The target is a bacterial DUF4258 domain-containing protein: MKVTRYFEATRQRPDRSAIQDEWIQRVVRHPTAEVVQSDGRIRRWAPIVEAEGRYLRVVLLDDGETVHNAFFDRGFTP

The starting binder is an antibody Fv: VH: QITLKESGPTLVKPTQTLTLTCTVSGFSLTRAHIHWIRQPPGKALEWLGVIYYDGDKDYNAAFMSRLTITKDNSKNQVVLTMNNMDPVDTATYYCARLNFNYRDGVYWGQGTLVTVSS VL: DIQMTQSPSSLSASVGDRVTITCKASQDVDDDLAWYQQKPGKAPKLLIYDASTRATGVPDRFSGSGYGTDFTFTISSLQPEDIATYFCQQYLDDPYTFGQGTKLEIK

Predicted complex (target, then binder):
């Protein structure tokens, strides 16, 4: 899994440290929703069964493969 | 055309319960989260809470002991109830649809001023 | 809670000036950051969301930038109708929180 230095730094946060790499990769491969941002970054979402069905947002760089951010997004409407 | 409109009393006495209704049009409450936000005169906006599309809720901890948000999807209504009102609760109260993941996903009601005084 | 600290609290500028307002989050908010304009007696009007995306119908003179904790809002050429209070809002985490506002006046 390719990641940015920003991702490595932010995943140390208490609210982010429980998010498994396996879940992130699942969202990247099998999103239930996707939005391309105005700056070319890509947001993908999918529910995580192991986390009570909460939706995980994964932010990718414009190459579609480098993970920049990941966190649970309660504001997302499926 | 998407709209939200707050309705309810404009004057409430201290210790009374405030009940405000947000009536929505142009979308289904089963596909949106509805937020309540207030603004005391001359002060910053304060987020009160949200009722999610699925009926789950989150409240600002500062208000959660006296705040209830409910909805009736078939009536297109979201209801804010706030107990034990105090003059410091005087504010303009807004309901809003805040979906920032989509273009044109953000809509605010016009707001209603609620004055709490004897 | 994520505190949003805005600077300056008030600003006086001439028509045609470039105006810059900053917003700092107490912790990372990704780019889940909006800028609003509010005129007296009116509901907030969304200008910018996702830190840099202009809302529909908002003039090109309004722009935003930033990521993480440090955000900037700019009016490239101030117009008389831009007299208002401007504030940021983070929407990454509950409670959603707002900057205290910048009151913009024309001198």
């Amino acid at each position: 899994m390719k990641v940015t230095r920003y991702f490595e730094a932010t995943r140390q946060r208490p609210d982010r440290s429980a998010i498994q790499d396996e879940w992130i990769q699942r969202v990247v491969r099998h999103p239930t929703a996707e939005v391309v941002q105005s700056d070319g970054r890509i947001r993908r979402w999918a529910p995580i069964v192991e986390a009570e069905g909460r939706y995980l947002r994964v932010v990718l760089l414009d190459d579609g493969e480098t993970v920049h951010n990941a966190f649970f997004d309660r504001g997302f409407t499926p | 055309q998407i709209t939200l409109k707050e309705s309810g009393p404009t004057l409430v006495k201290p210790t009374q319960t405030l009940t405000l209704t947000c009536t929505v049009s142009g979308f289904s409450l089963t596909r949106a989260h509805i937020h309540w936000i207030r603004q005391p005169p001359g002060k910053a906006l304060e987020w009160l809470g949200v009722i999610y599309y699925d009926g789950d809720k989150d409240y600002n901890a500062a208000f959660m002991s006296r705040l209830t948000i409910t909805k009736d999807n078939s009536k297109n209504q979201v209801v804010l109830t706030m107990n034990n009102m105090d003059p410091v609760d005087t504010a303009t109260y807004y309901c809003a649809r805040l979906n920032f993941n989509y273009r044109d996903g953000v809509y605010w009601g016009q707001g209603t001023l609620v004055t709490v005084s004897s | 809670d994520i505190q949003m600290t805005q600077s300056p609290s008030s600003l006086s500028a001439s028509v045609g000036d470039r105006v810059t307002i900053t917003c700092k989050a107490s912790q990372d908010v990704d780019d889940d950051l909006a800028w609003y304009q509010q005129k007296p007696g009116k509901a907030p009007k969304l200008l910018i969301y996702d830190a840099s995306t202009r809302a529909t119908g908002v003039p090109d003179r309004f722009s935003g930038s930033g990521y993480g904790t440090d955000f900037t809002f700019t009016i490239s050429s101030l117009q008389p109708e831009d007299i208002a209070t401007y504030f940021c809002q983070q929407y990454l985490d509950d409670p959603y929180t707002f900057g205290q506002g910048t009151k913009l006046e024309i001198k």

The site is rich in arginine. The target's strands supply Arg41, Arg43, Arg57, Asn69 and Phe71, a helix adds Tyr6, and loops contribute Arg13, Arg16 and the stretch from Arg74 to Pro78.

Binder residues are marked HC (heavy chain) or LC (light chain) and numbered sequentially along each chain; unmarked residues are the target's. All structures and binding outcomes here are computed, not measured.

## Round 1

Problem: Say we engineer HC A32Y into the binder. Gain, loss, or no real change in binding?

Solution: A predicted loss. The alanine has no stable contact, and the tyrosine only grazes Thr77. HC Tyr102 gains a hydrogen bond to Thr77's backbone, but HC His33 loses its bond to Thr77, and LC contacts with Arg16 and Asn69 break. The added bulk may shift the fit.

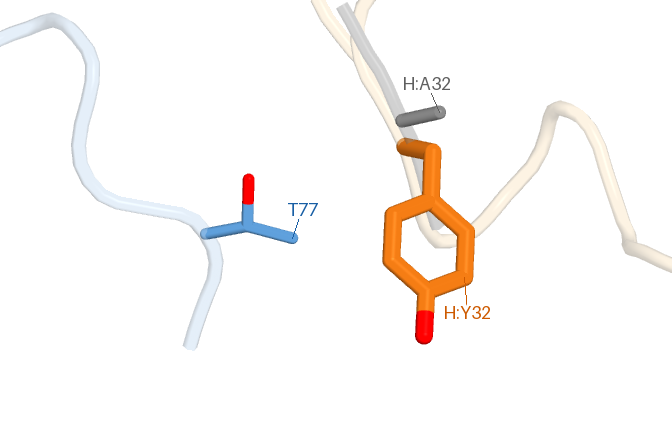
HC A32Y beside Thr77, with the old side chain gray, the new one orange and the target blue. These views use one predicted model apiece and draw its polar contacts as dashes; the text goes by what most predictions agree on, which may be fewer bonds.

## Round 2

Problem: Does HC D54S leave binding better or worse than in the best design so far?

Solution: Far worse, by prediction. The aspartate forms a salt bridge with Arg74, which neutral serine cannot do. Lost charge is a plausible cause, though the variant yields no reliable model of the complex.

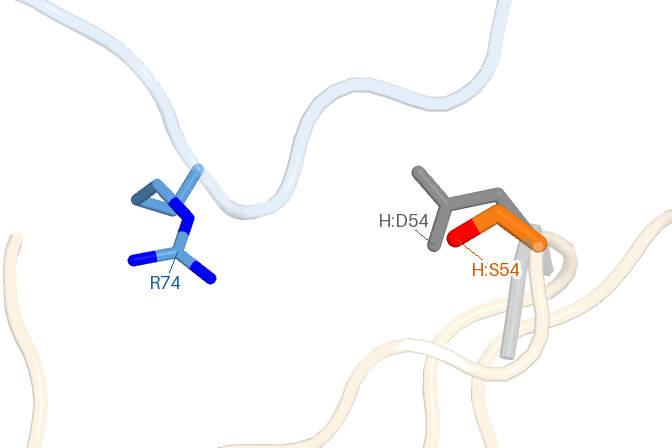
HC D54S with target Arg74.

## Round 3

Problem: What does LC D31W do to binding?

Solution: It leaves predicted binding about unchanged. The aspartate hydrogen-bonds to Gln37 and pairs with Arg43, but sits near negatively charged Asp39. Tryptophan instead lies against Gln37, Arg41, Arg43 and Val59. New packing and relief from repulsion may offset the lost polar bonds.

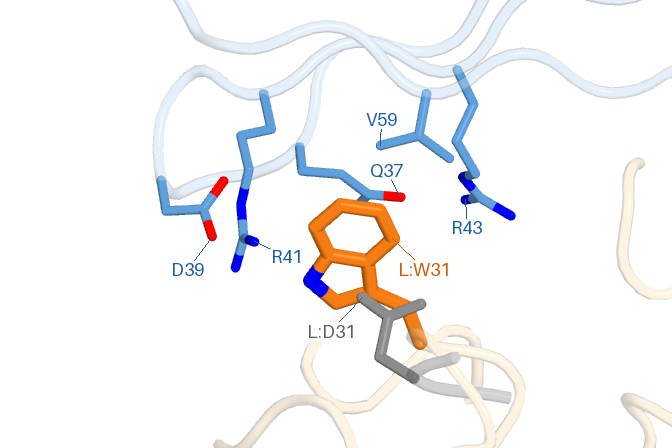
LC D31W with target Gln37, Asp39, Arg41, Arg43 and Val59.

## Round 4

Problem: Is binding lost with LC D28Y?

Solution: Yes, modelled binding declines. The aspartate makes a salt bridge with Arg16 and hydrogen-bonds to Tyr6 and, through its backbone, Arg13. Tyrosine rests against Tyr6 and bonds to Asn69, apparently too little to replace the arginine contacts.

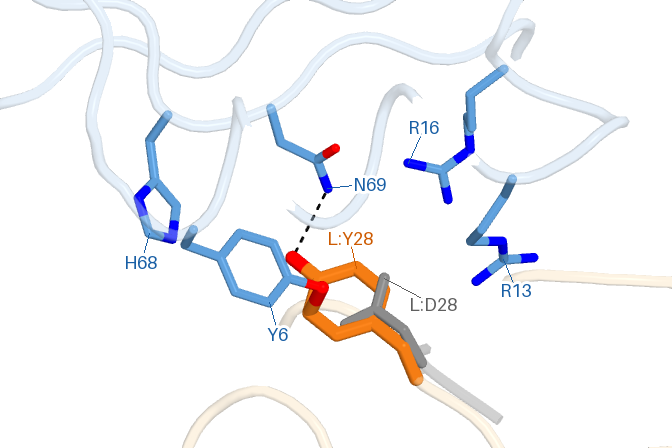
LC D28Y with target Tyr6, Arg13, Arg16 and Asn69.

## Round 5

Problem: Is HC Y52D worth making?

Solution: Not for binding; little change is expected. Tyrosine's packing against Arg74 gives way to a salt bridge, while HC Asp54 and HC Asp56 lose theirs to that arginine. The new acid seems simply to take over from its neighbours.

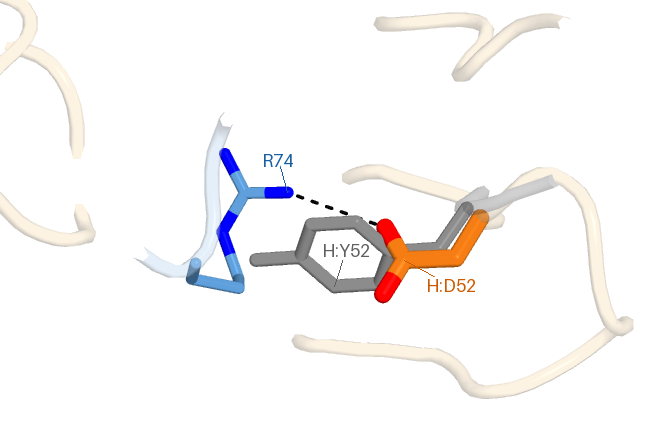
HC Y52D with target Arg74.

## Round 6

Problem: Does HC H33L weaken or strengthen association with the target?

Solution: It is predicted to weaken it. Histidine hydrogen-bonds to Thr77 and the backbone of Gly75 and Phe76, whereas leucine merely brushes Gly75 and Thr77. This loop probably needs a polar partner. HC Asp58 also replaces HC Asp54 at Arg74.

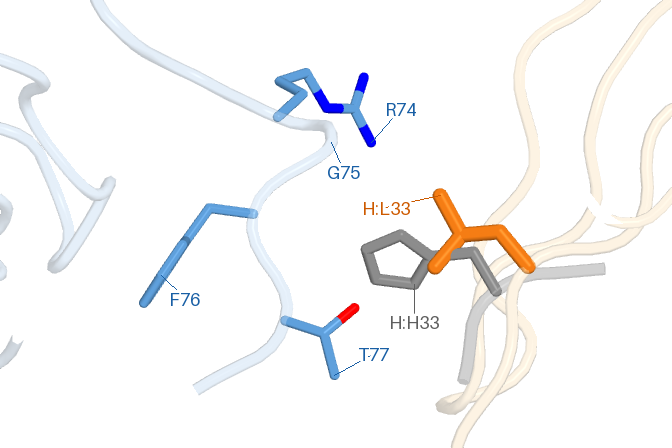
HC H33L with target Arg74, Gly75, Phe76 and Thr77.

## Round 7

Problem: Say we introduce HC Y52D/LC L92D. Gain, loss, or no real change?

Solution: A large predicted loss, with no dependable structure to inspect. HC Tyr52 normally leans on Arg74, and LC Leu92 on Phe71. Since HC Y52D alone is neutral, suspicion falls on placing a charge against hydrophobic Phe71, or on the combination.

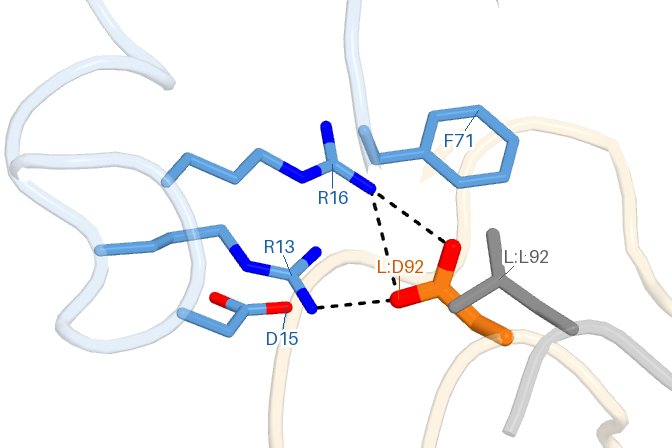
LC L92D with target Arg13, Asp15, Arg16 and Phe71.

## Round 8

Problem: Is binding better or worse with LC D30W?

Solution: Much worse, as computed. The aspartate pairs with Arg57, hydrogen-bonds to Asn69 and nestles against Phe71. The variant cannot be placed with confidence, but a bulky, uncharged ring likely suits this spot poorly.

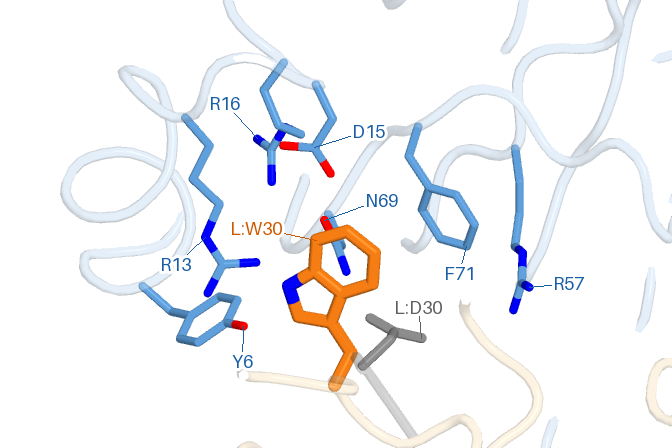
LC D30W with target residues including Arg57, Asn69 and Phe71.

## Round 9

Problem: How does LC D28W affect binding?

Solution: It impairs predicted binding. Tryptophan keeps the aspartate's contacts with Tyr6 but drops Arg13 and Arg16, and nearby LC Asp30 loses Arg57 and Phe71. Both aromatics tried here fall short, suggesting that a small acid fits better.

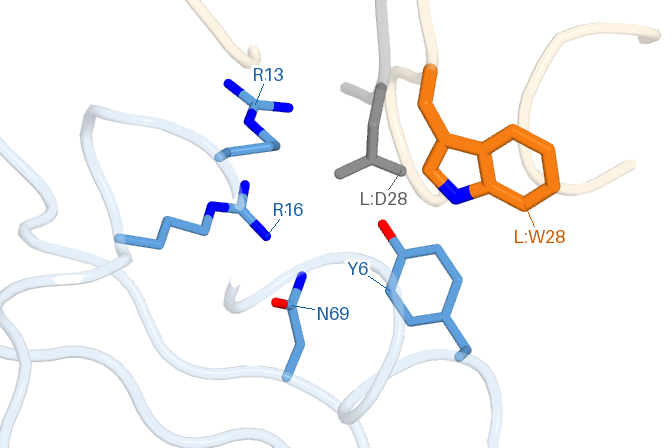
LC D28W with target Tyr6, Arg13, Arg16 and Asn69.

## Round 10

Problem: Is binding lost with HC F100G?

Solution: No, a gain is predicted. Phenylalanine has no lasting contact, while glycine forms a backbone-to-backbone hydrogen bond with Gly75. Removing the ring may let the CDR-H3 loop approach differently, although HC Asn101 gives up Arg43 and Trp45. This variant replaces the start as the best design so far.

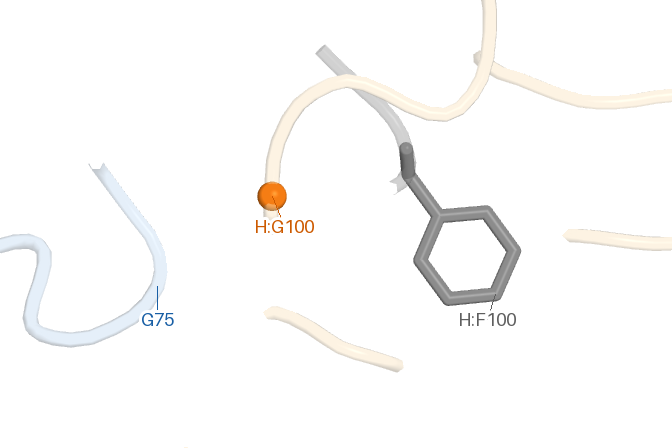
HC F100G with target Gly75, the old binder laid onto the new pose.

## Round 11

Problem: Would HC D56A be worthwhile?

Solution: Probably not; binding is predicted to fall sharply. Alanine loses the aspartate's salt bridge with Arg74, and HC Asp54 loses its own too. HC Asp58 picks up the arginine, but seems a poor substitute for the pair.

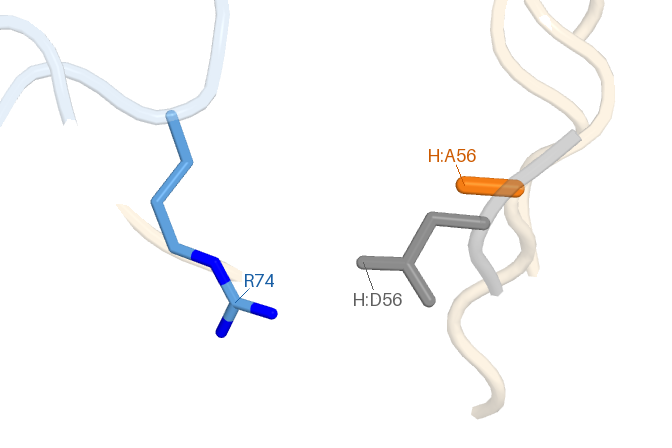
HC D56A with target Arg74.

## Round 12

Problem: Does HC D56Y/LC D50Y weaken or strengthen association?

Solution: It greatly weakens predicted association, leaving no trustworthy bound model. The mutations remove HC Asp56's salt bridge with Arg74 and LC Asp50's with Arg43. Lost charge pairing is the likely cause, but their shares cannot be separated.

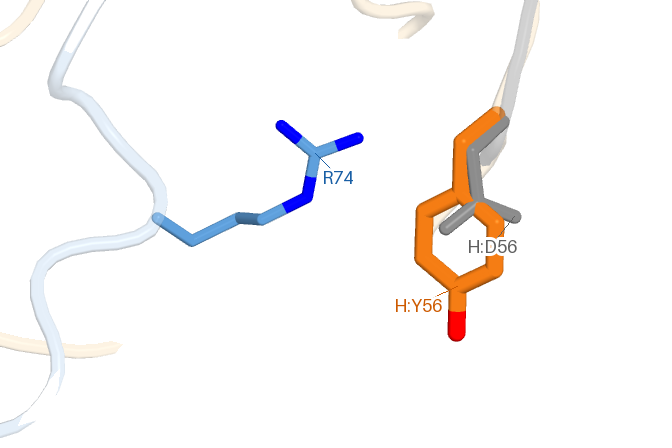
HC D56Y with target Arg74, the variant laid onto the earlier design's pose.

## Round 13

Problem: Say we build in HC R103P/LC D93G. Gain, loss, or no real change?

Solution: A computed gain, so both are kept. HC Arg103 only skims Val35, and neither LC Asp93 nor either new residue holds a contact. Elsewhere, HC His33 gains a hydrogen bond to Arg74's backbone, while LC Asp32 nears like-charged Asp73. Altered loop shapes may help, but neither mutation can be credited alone.

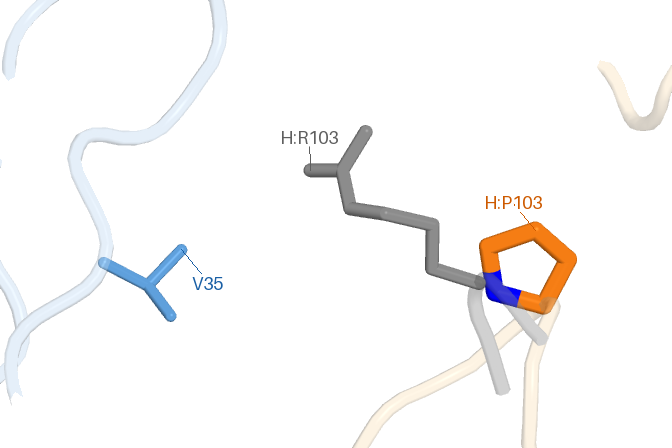
HC R103P with target Val35.

## Round 14

Problem: Does LC P95A bind better or worse than the best design so far?

Solution: Better, by prediction, and it is carried forward. Neither proline nor alanine engages the target. LC Thr53 regains a hydrogen bond to Ser38 lost in round 10, while LC Asp31 approaches like-charged Asp39. These distant shifts do not clearly explain the gain.

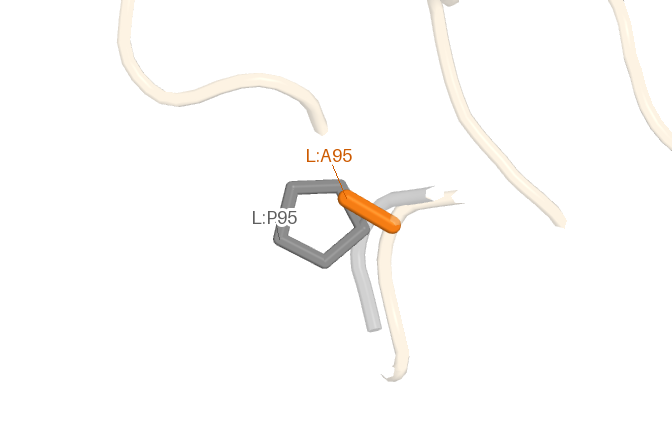
LC P95A, with no target residue close enough to draw.

## Round 15

Problem: What does HC I34V do to binding?

Solution: Modelled binding stays about level, and the mutation is not kept. Neither side chain makes a steady target contact, so trimming one methyl group plausibly matters little, even though HC Asn101 returns to Trp45.

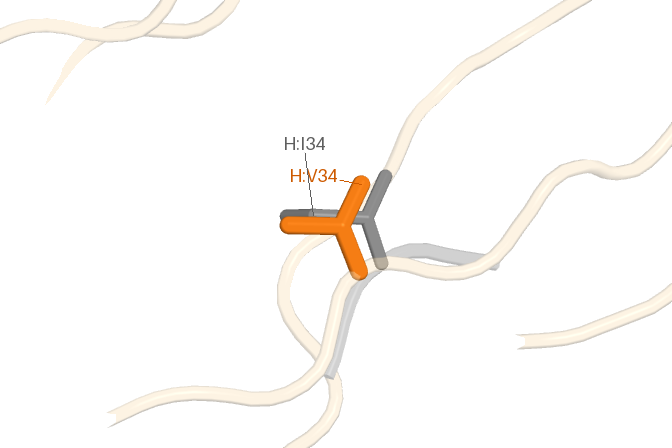
HC I34V, with no target residue close enough to draw.

## Round 16

Problem: Is binding lost with HC D56E?

Solution: No, it is predicted to be preserved. The salt bridge with Arg74 fades to a glancing contact, but glutamate, unlike alanine, keeps the charge and leaves HC Asp54's bridge intact. That may suffice, perhaps helped by a new hydrogen bond from HC Asn101 to Asp73. The aspartate stays.

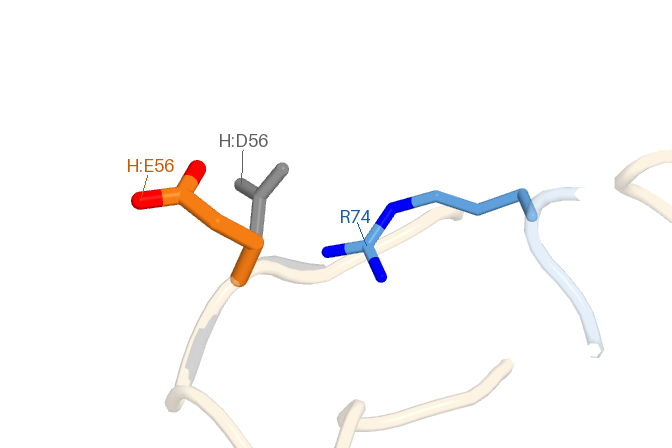
HC D56E with target Arg74.

## Round 17

Problem: Is HC N99P worth a try?

Solution: Probably, yes. A gain is predicted, and the mutation is kept. Neither residue has a persistent target contact, and LC Thr53 loses its bond to Ser38, so contacts offer no explanation. Proline may hold CDR-H3 in a favorable shape.

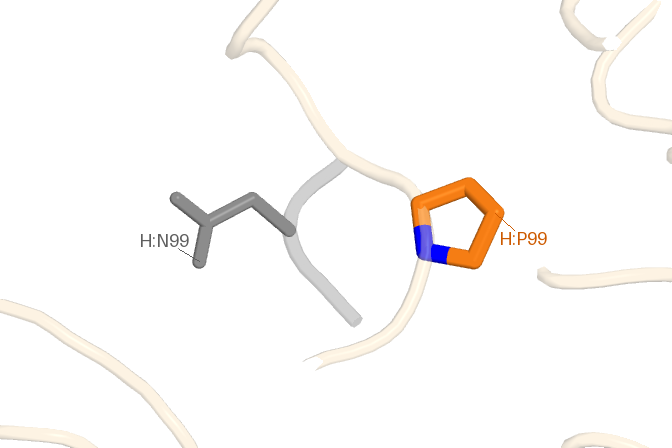
HC N99P, the old binder laid onto the new pose, with no target residue close enough to draw.

## The final design

The best design overall carries HC N99P/F100G/R103P and LC D93G/P95A, and is predicted to bind far better than the start: VH: QITLKESGPTLVKPTQTLTLTCTVSGFSLTRAHIHWIRQPPGKALEWLGVIYYDGDKDYNAAFMSRLTITKDNSKNQVVLTMNNMDPVDTATYYCARLPGNYPDGVYWGQGTLVTVSS VL: DIQMTQSPSSLSASVGDRVTITCKASQDVDDDLAWYQQKPGKAPKLLIYDASTRATGVPDRFSGSGYGTDFTFTISSLQPEDIATYFCQQYLGDAYTFGQGTKLEIK

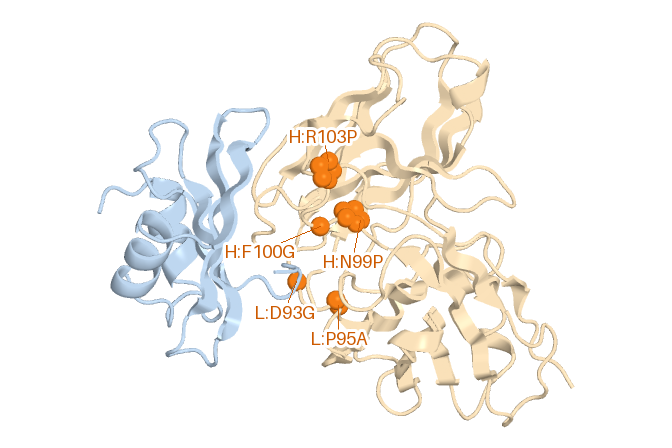
The final complex, with the target pale blue, the binder pale orange and the changed side chains as orange spheres.

The predictions favor a binder that meets this target's arginines with acids: LC Asp28 at Arg16, LC Asp30 and LC Asp32 at Arg57, LC Asp31, LC Asp32 and LC Asp50 at Arg43, and HC Asp54 and HC Asp56 at Arg74. Glutamate is tolerated at HC 56, and tryptophan at LC 31. Polar HC His33 holds Gly75 and Thr77, hydrophobic LC Leu92 covers Phe71, and aromatic LC Tyr67 lies against Tyr6, Arg41 and His68.

They disfavor aromatics at LC 28, LC 30 and HC 32, neutral residues at HC 54 and HC 56, leucine at HC 33, and probably an acid at LC 92. The predicted gains come from keeping the charged contacts while changing CDR3 residues that have little contact with the target, in each case adding glycine or adding or removing proline, which suggests that loop shape is what improves.